# Editing a minibinder against pyridoxamine 5'-phosphate oxidase

The target is pyridoxamine 5'-phosphate oxidase from Comamonadaceae.

Target sequence: MSPHLPRLGHALHELLRTRRTAALGTLDASSGAPSVSMVPFAIDAHERCIVLHLSGLAAHTTNLLADARASLLIAAPEVPGAPVHDLPRITLDALASTPAPDSPAGRSAHAAYVQRFPEAAFMTGLGDFRFVTLVPTGARQIAGFGSARSVQAAEIAQVLAMGTGDQPPAGA

Starting binder: NSGTPAARKRKRQLRKFMRQLLRAKRKSERELQRAIRKAASGSSGDPEADRREVELLIRRLKIIISMYKESLKEYKALN

Structure prediction before any mutation:
Amino acid sequence: MSPHLPRLGHALHELLRTRRTAALGTLDASSGAPSVSMVPFAIDAHERCIVLHLSGLAAHTTNLLADARASLLIAAPEVPGAPVHDLPRITLDALASTPAPDSPAGRSAHAAYVQRFPEAAFMTGLGDFRFVTLVPTGARQIAGFGSARSVQAAEIAQVLAMGTGDQPPAGA
Amino acid sequence: NSGTPAARKRKRQLRKFMRQLLRAKRKSERELQRAIRKAASGSSGDPEADRREVELLIRRLKIIISMYKESLKEYKALN
């Protein structure tokens, strides 16, 4: 067992717990070219996935419906005057799904997203929005200078299962 | 190209979405006014919870306004 795994796994969890936006990579539905957009994300600890809430009007939604392969970059914020080359970050490879809203997976995604973004709960009433779940298939982690590693899907799933530490909604 | 069938469809989708956002905005404004009155009256007996509710509703309105501005920007670009 690597002596850095507990620290690197903790650093990965802290990044996922403290960051609320990510760069989402998709494949353009018409050209196949790489496309990048910024999205808010939540963690579904029960389903061990990343949850997005995407407008049907957005290109990344069309792209994911045409090709489920996704990449997600989550990075620590830059600090002015501080070095950027060792900025903590993770690039997840994942497959996208659009669970039916009244399925167990759909209800779980809804709960996880609204828990993290209660101010955005109104968006579930907007007609063209849907939840998209990303199931990680692997990742590349940079935890600091000299701390780069590949992360297997099983470890990512276990980190996601830890959740964000947010309090559960009352009455849930 | 603003005159294409694709562009006209996109403009219709954006108009529908913007109408939905305006309805959500009006609803959220009413909720915010009620929350402000409740916080001012002290009737709930929990001023911290009242403050958090007001702050949440303000954040909600900011999101709605931002989404509306972005949609309007795209709509104008299709003209």
């Amino acid at each position: 067992m690597s002596p850095h795994l507990p620290r690197l796994g903790h650093a990965l969890h802290e990044l996922l717990r403290t960051r609320r936006t990510a760069a989402l990579g998709t494949l353009d539905a018409s050209s196949g070219a790489p496309s990048v957009s910024m999205v808010p994300f939540a963690i579904d600890a029960h389903e061990r996935c990343i949850v997005l809430h995407l407008s049907g009007l957005a290109a990344h939604t069309t792209n994911l419906l045409a090709d489920a392969r996704a990449s997600l970059l989550i990075a620590a914020p830059e600090v002015p005057g501080a070095p950027v080359h060792d900025l903590p970050r993770i690039t997840l490879d994942a497959l996208a799904s659009t669970p039916a809203p009244d399925s167990p997976a759909g209800r779980s995604a809804h709960a996880a997203y609204v828990q993290r973004f209660p101010e955005a709960a109104f968006m579930t009433g907007l007609g063209d929005f849907r939840f998209v779940t990303l199931v990680p298939t692997g990742a590349r982690q940079i935890a600091g200078f000299g701390s780069a590693r590949s992360v297997q899907a099983a470890e990512i799933a276990q980190v996601l299962a830890m959740g964000t530490g947010d309090q559960p909604p009352a009455g849930a | 190209n603003s005159g294409t069938p694709a562009a006209r469809k996109r403009k219709r989708q954006l108009r529908k979405f913007m109408r939905q956002l305006l309805r959500a905005k009006r609803k959220s404004e009413r909720e915010l006014q009620r929350a402000i009155r409740k916080a001012a009256s002290g009737s709930s007996g929990d001023p911290e919870a009242d403050r958090r509710e007001v702050e949440l509703l303000i954040r909600r309105l900011k999101i709605i306004i931002s989404m509306y501005k972005e949609s309007l920007k795209e709509y104008k670009a299709l003209n």

Every structure and effect on binding described here is a computed prediction, not a measurement.

## Round 1: L21Y

Should we worry that L21Y, in the binder's first helix, might harm binding? Yes, binding is predicted to worsen. L21 only grazes the target's L126, and with tyrosine the binder cannot be placed reliably. The larger ring may be hard to accommodate, and leucine stays.

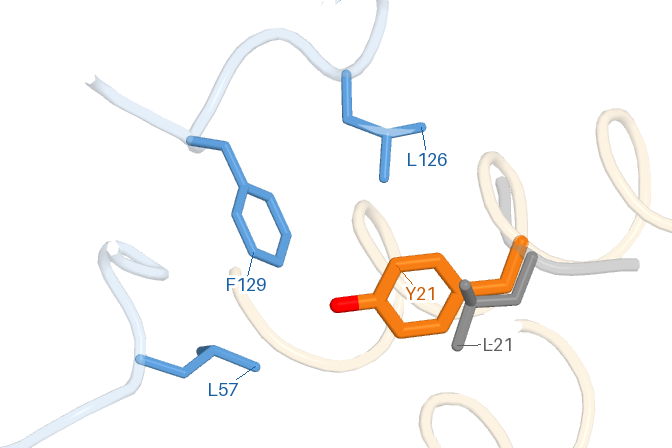
L21Y, with the old side chain in gray, the new one in orange and target residues L57, L126 and F129 in blue. Throughout, dashed lines are the polar contacts of just the one model drawn; only those that persist from model to model count as bonds in the text.

## Round 2: L56R

Does L56R, in the second helix, gain or lose affinity? It is predicted to lose affinity. L56 rests against the target's P118 and E119. Arginine might seem a natural partner for that glutamate, but no dependable binding arrangement emerges. Leucine is kept, its nonpolar packing apparently the better fit.

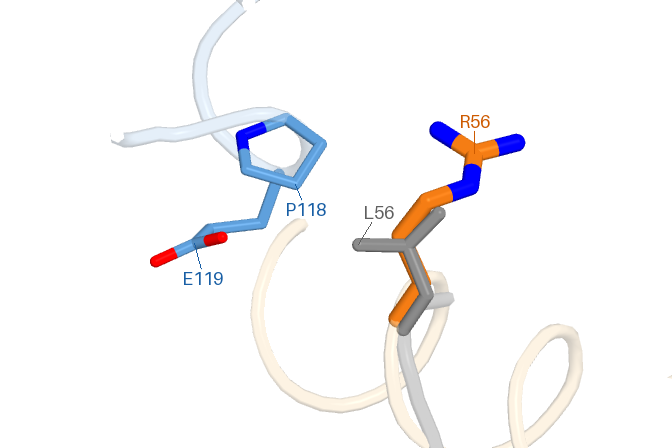
L56R with target residues P118 and E119.

## Round 3: Q20V

What is the likely effect of Q20V, in the first helix? A loss in predicted binding, so Q20 remains. Glutamine lightly brushes the target's loop residues L126 and G127, while the valine variant's placement is uncertain. Such faint contacts do little to explain the loss.

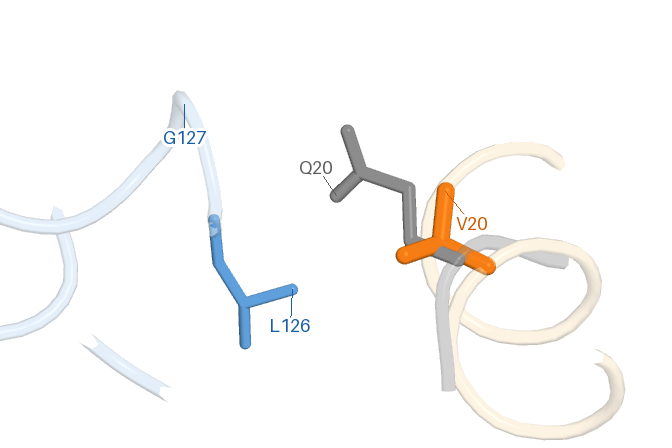
Q20V with target residues L126 and G127.

## Round 4: M67F

Suppose the second helix carried M67F: would the binder be poorer? No, it is predicted to be about as good. Either side chain lies against the target's M123 and F129, though the edit costs the binder's F17 its contact with target L126. The ring seems to add nothing, and M67 stays.

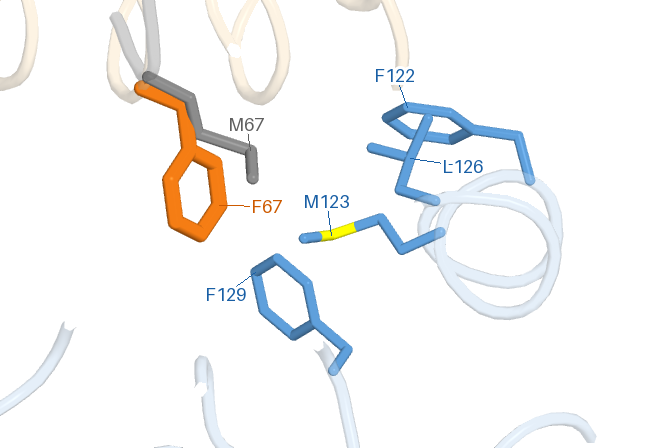
M67F with target residues F122, M123, L126 and F129.

## Round 5: F17H

True or false: F17H, in the first helix, would favor binding? False; predicted binding is essentially unaffected. F17 touches the target's L57, L126 and F129, whereas histidine reaches only L57. Phenylalanine is retained, but its extra hydrophobic contacts appear to be worth little.

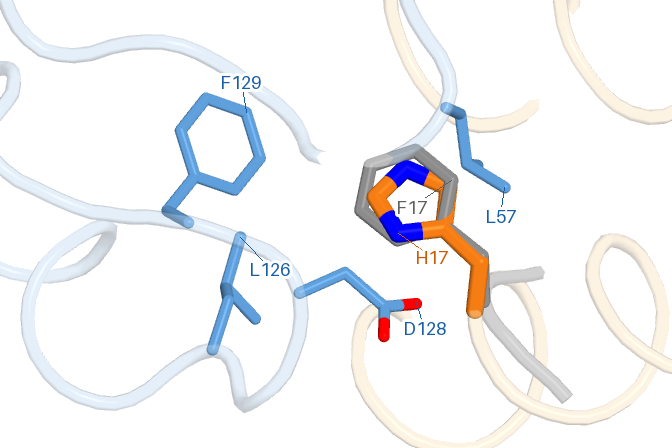
F17H with target residues L57, L126, D128 and F129.

## Round 6: R60Q

Is there reason to fear R60Q, in the second helix? No, it is expected to enhance binding. R60 leans on the target's F122; glutamine keeps that contact and adds E119, and the binder's M67 now reaches F122 too. A shorter, neutral side chain may let the helix settle more snugly. R60Q joins the best design so far.

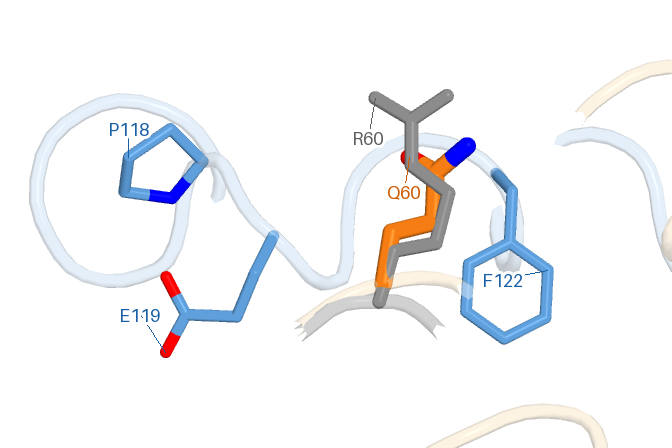
R60Q with target residues P118, E119 and F122.

## Round 7: Q20F

Does Q20F raise or lower affinity relative to the best design so far? It lowers predicted affinity sharply and is dropped. In the current design, Q20 hydrogen-bonds to the backbone of target G127. Phenylalanine trades that bond for packing against target F122 and L126, while the binder's M67 loses touch with F122 and F129. The ring probably both removes a polar anchor and disturbs nearby packing.

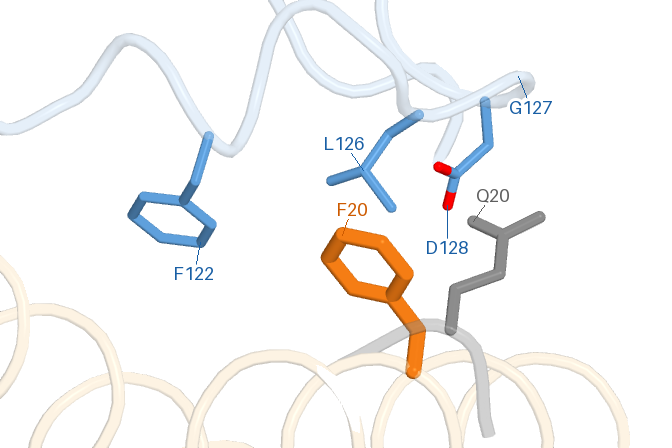
Q20F with target residues F122, L126, G127 and D128.

## Round 8: F17R

What should we expect from F17R? A large gain in predicted binding. Phenylalanine's contacts with target L57, L126 and F129 give way to a hydrogen bond with S55 and a salt bridge with D128. The binder's L14 and Q20 also gain packing against target L57 and L126, respectively, although its R59 stops packing against E119.

Arginine's long, positively charged side chain seems to reach polar partners that phenylalanine cannot use. F17R is carried forward alongside R60Q.

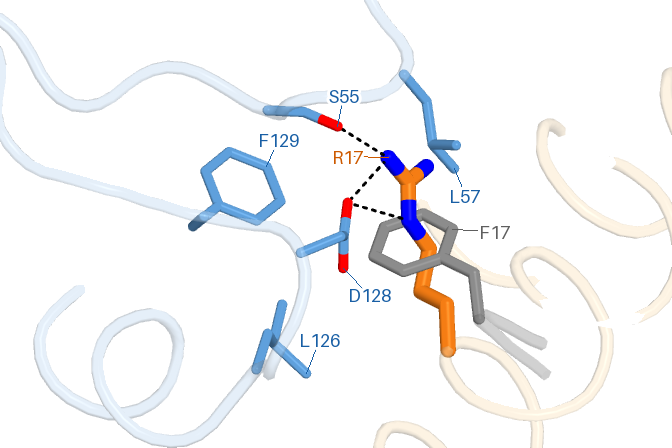
F17R with target residues S55, L57, L126, D128 and F129.

## Round 9: I63L

Would I63L, in the second helix, make a poorer binder? No, modelled binding is much as before. Leucine keeps isoleucine's contacts with target E119 and F122 and adds A120. Either hydrophobic shape appears to serve, and since the added contact brings no clear benefit, I63 stays.

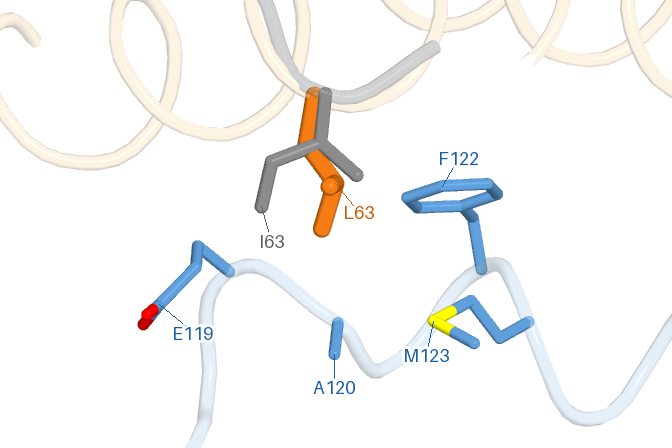
I63L with target residues E119, A120, F122 and M123.

## Round 10: R10F

Is it true that R10F, in the first helix, would favor binding? No, the prediction hardly moves, and R10 is kept. Arginine lies against the target's L57 and hydrogen-bonds to its backbone. Phenylalanine preserves only the packing, which suggests that this bond is dispensable.

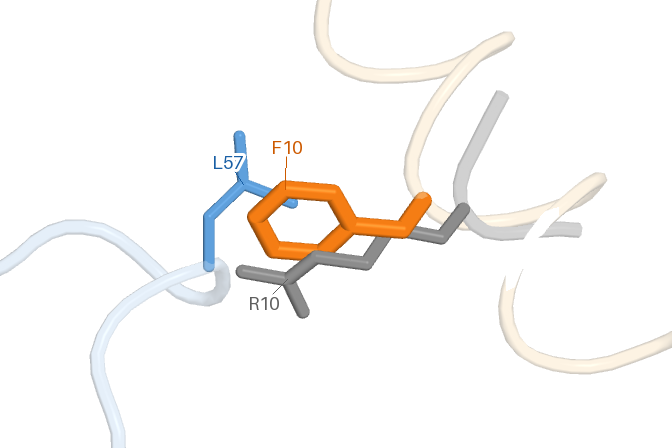
R10F with target residue L57.

## Round 11: R17H

Should R17H worry us? Yes, binding is predicted to worsen greatly. Histidine touches target L57 but loses the bonds to S55 and D128, probably because it is shorter and mostly uncharged. The binder's L14 also parts from target L57, and its Q60 from E119. Histidine can stand in for phenylalanine here but not for arginine, which stays.

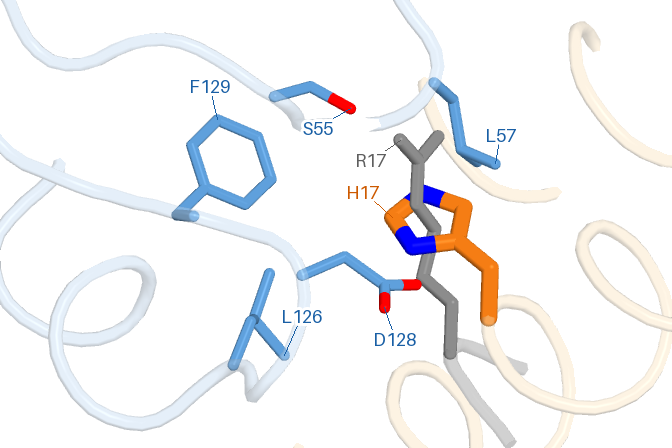
R17H with target residues S55, L57, L126, D128 and F129.

## Round 12: L21D

Is affinity gained or lost with L21D? A large loss is predicted, and the edit is discarded. L21 by now sits against the target's L126, whereas aspartate finds no lasting contact and the binder docks differently. Putting a charge beside that hydrophobic side chain plausibly destabilizes the original arrangement.

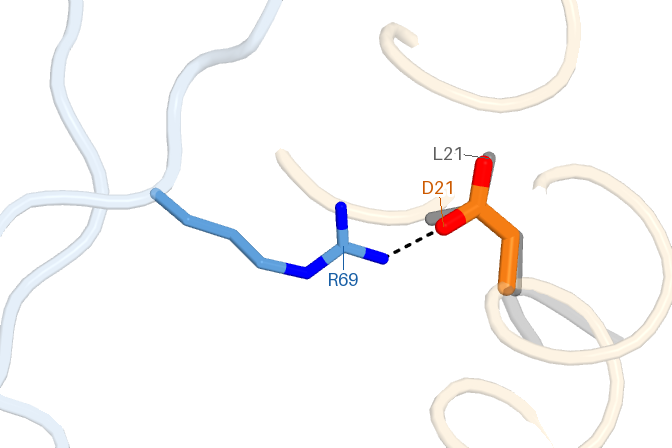
L21D with target residue R69, the old binder laid onto the new pose.

## Round 13: G3N

What is G3N likely to do? No real change in binding is predicted. The position lies in a loop near the binder's N-terminus, where neither glycine nor asparagine holds a contact with the target. That probably explains the indifference, and G3 remains.

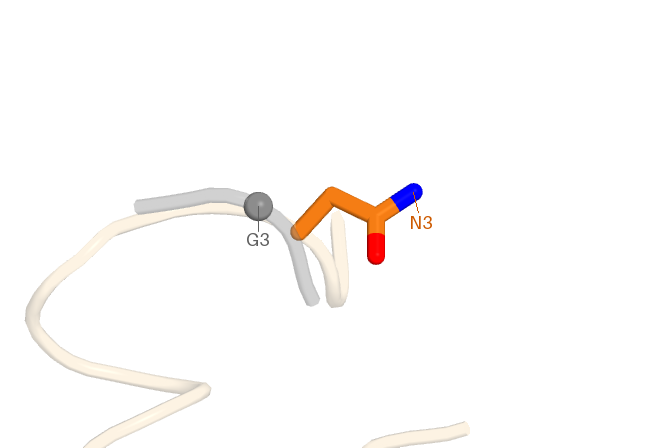
G3N, with no target residue close enough to be drawn.

## Round 14: L21V

Suppose L21V were present: would binding suffer? No, it is predicted to be about the same. Valine, like leucine, nestles against the target's L126. Taken with the tyrosine and aspartate results, this suggests a preference for a modest aliphatic side chain. Leucine is retained.

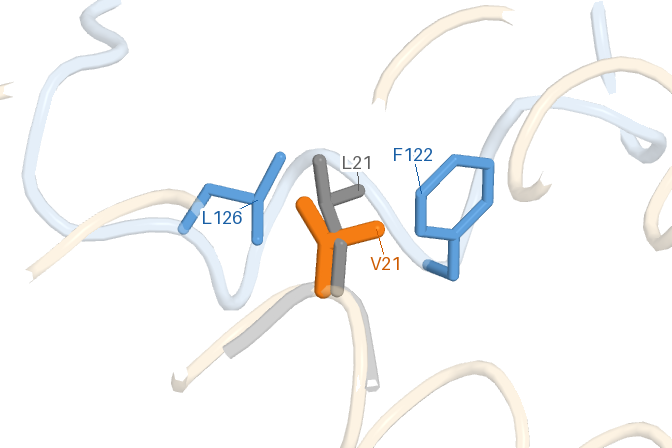
L21V with target residues F122 and L126.

## Round 15: R10Y

True or false: R10Y would strengthen binding? False; computed binding is about level, so R10 stays. Tyrosine gives up the backbone hydrogen bond to target L57 but still covers that residue. As with phenylalanine, a large side chain against L57 seems sufficient.

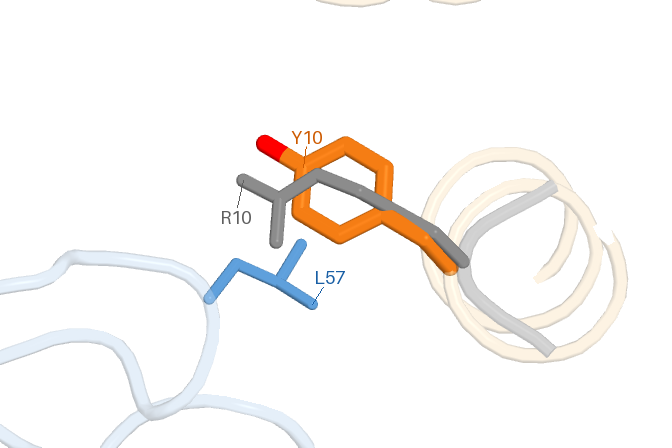
R10Y with target residue L57.

## Round 16: A24G

Need we be wary of A24G, in the first helix? Yes, weaker binding is predicted, and A24 is kept. Alanine just skims the target's F122, and glycine makes no persistent contact. Losing that touch may matter, as may glycine's tendency to destabilize helices.

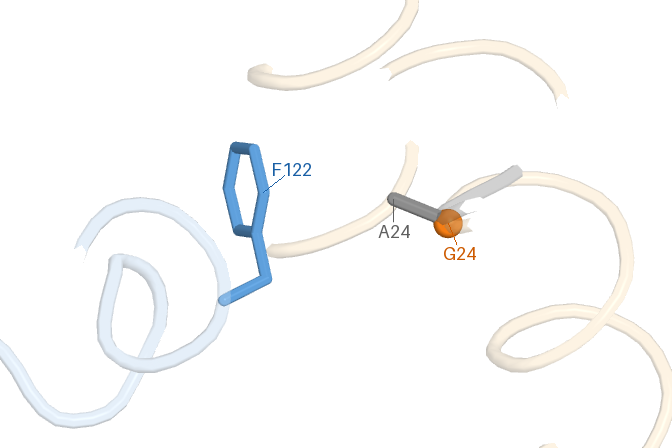
A24G with target residue F122.

## Round 17: Q20H

Does affinity rise or fall with Q20H? It is predicted to fall. Glutamine lies along target L126 and hydrogen-bonds to the G127 backbone, while histidine merely brushes G125, L126 and G127. Polarity alone seems insufficient without the reach and geometry of glutamine, which stays.

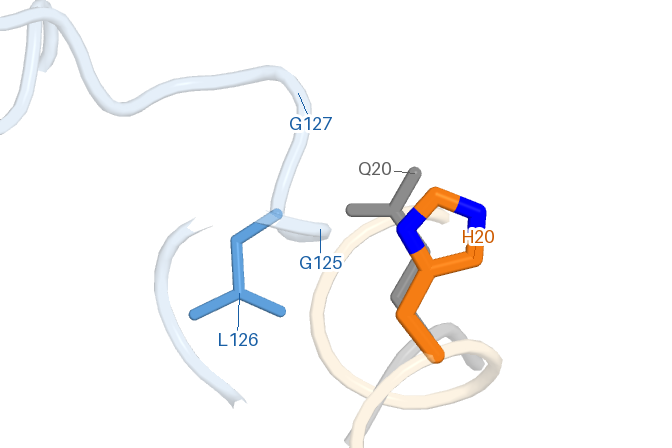
Q20H with target residues G125, L126 and G127.

## Round 18: R17K

What is the probable effect of R17K? A loss in modelled binding. Lysine touches target D128 and preserves the salt bridge, but the hydrogen bond to S55 disappears, as does the contact between binder L14 and target L57. Charge appears to be only part of the job, since arginine's broad guanidinium group can engage S55 and D128 together. R17 is kept.

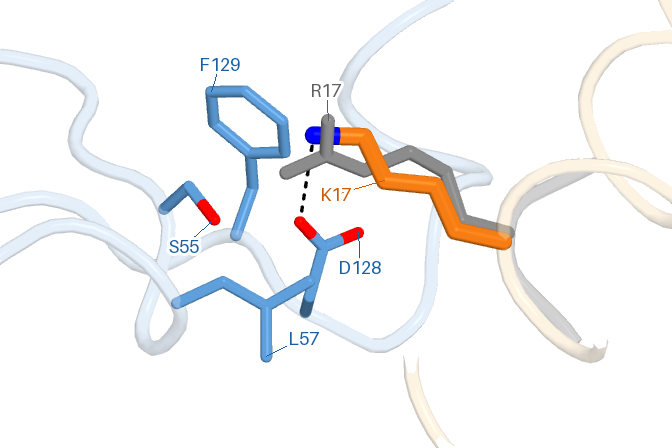
R17K with target residues S55, L57, D128 and F129.

## The design with F17R and R60Q

The best design overall carries F17R and R60Q. It is predicted to bind far better than the starting binder, and its interface is modelled with confidence.

Final sequence: NSGTPAARKRKRQLRKRMRQLLRAKRKSERELQRAIRKAASGSSGDPEADRREVELLIRQLKIIISMYKESLKEYKALN

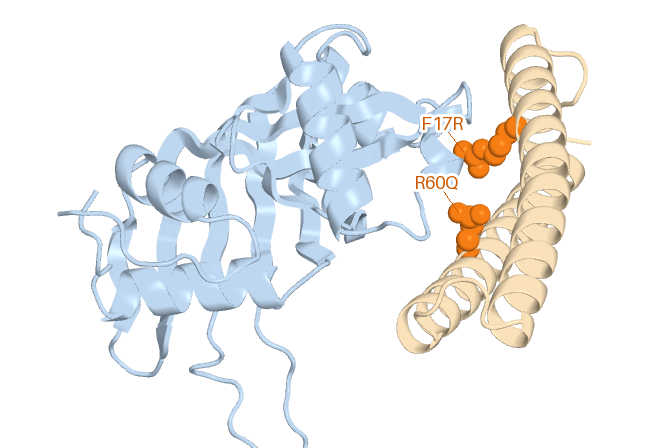
The whole final complex, with the target in pale blue, the binder in pale orange and the F17R and R60Q side chains as orange spheres.

## What this target wants from a binder

On the binder's first helix, the predictions favor specific polar side chains: arginine at 17 to link target S55 and D128, and glutamine at 20 to meet L126 and the G127 backbone. Beside them, position 21 suits leucine or valine against target L126, and 24 prefers alanine to glycine. The binder's R10, Q13 and L14 gather around target L57, with phenylalanine or tyrosine also tolerated at 10.

On the second helix, they favor mostly hydrophobic packing. Binder L56 covers target P118 and E119, while I63, I64 and M67 surround target F122, with M67 extending to M123 and F129. Neutral glutamine does better than arginine at 60, against target E119 and F122. Leucine at 63 and phenylalanine at 67 are acceptable but bring no gain.

The predictions argue against replacing the binder's R17 with phenylalanine, histidine or even lysine, or its Q20 with valine, phenylalanine or histidine. They also disfavor tyrosine or aspartate at 21, glycine at 24 and arginine at 56.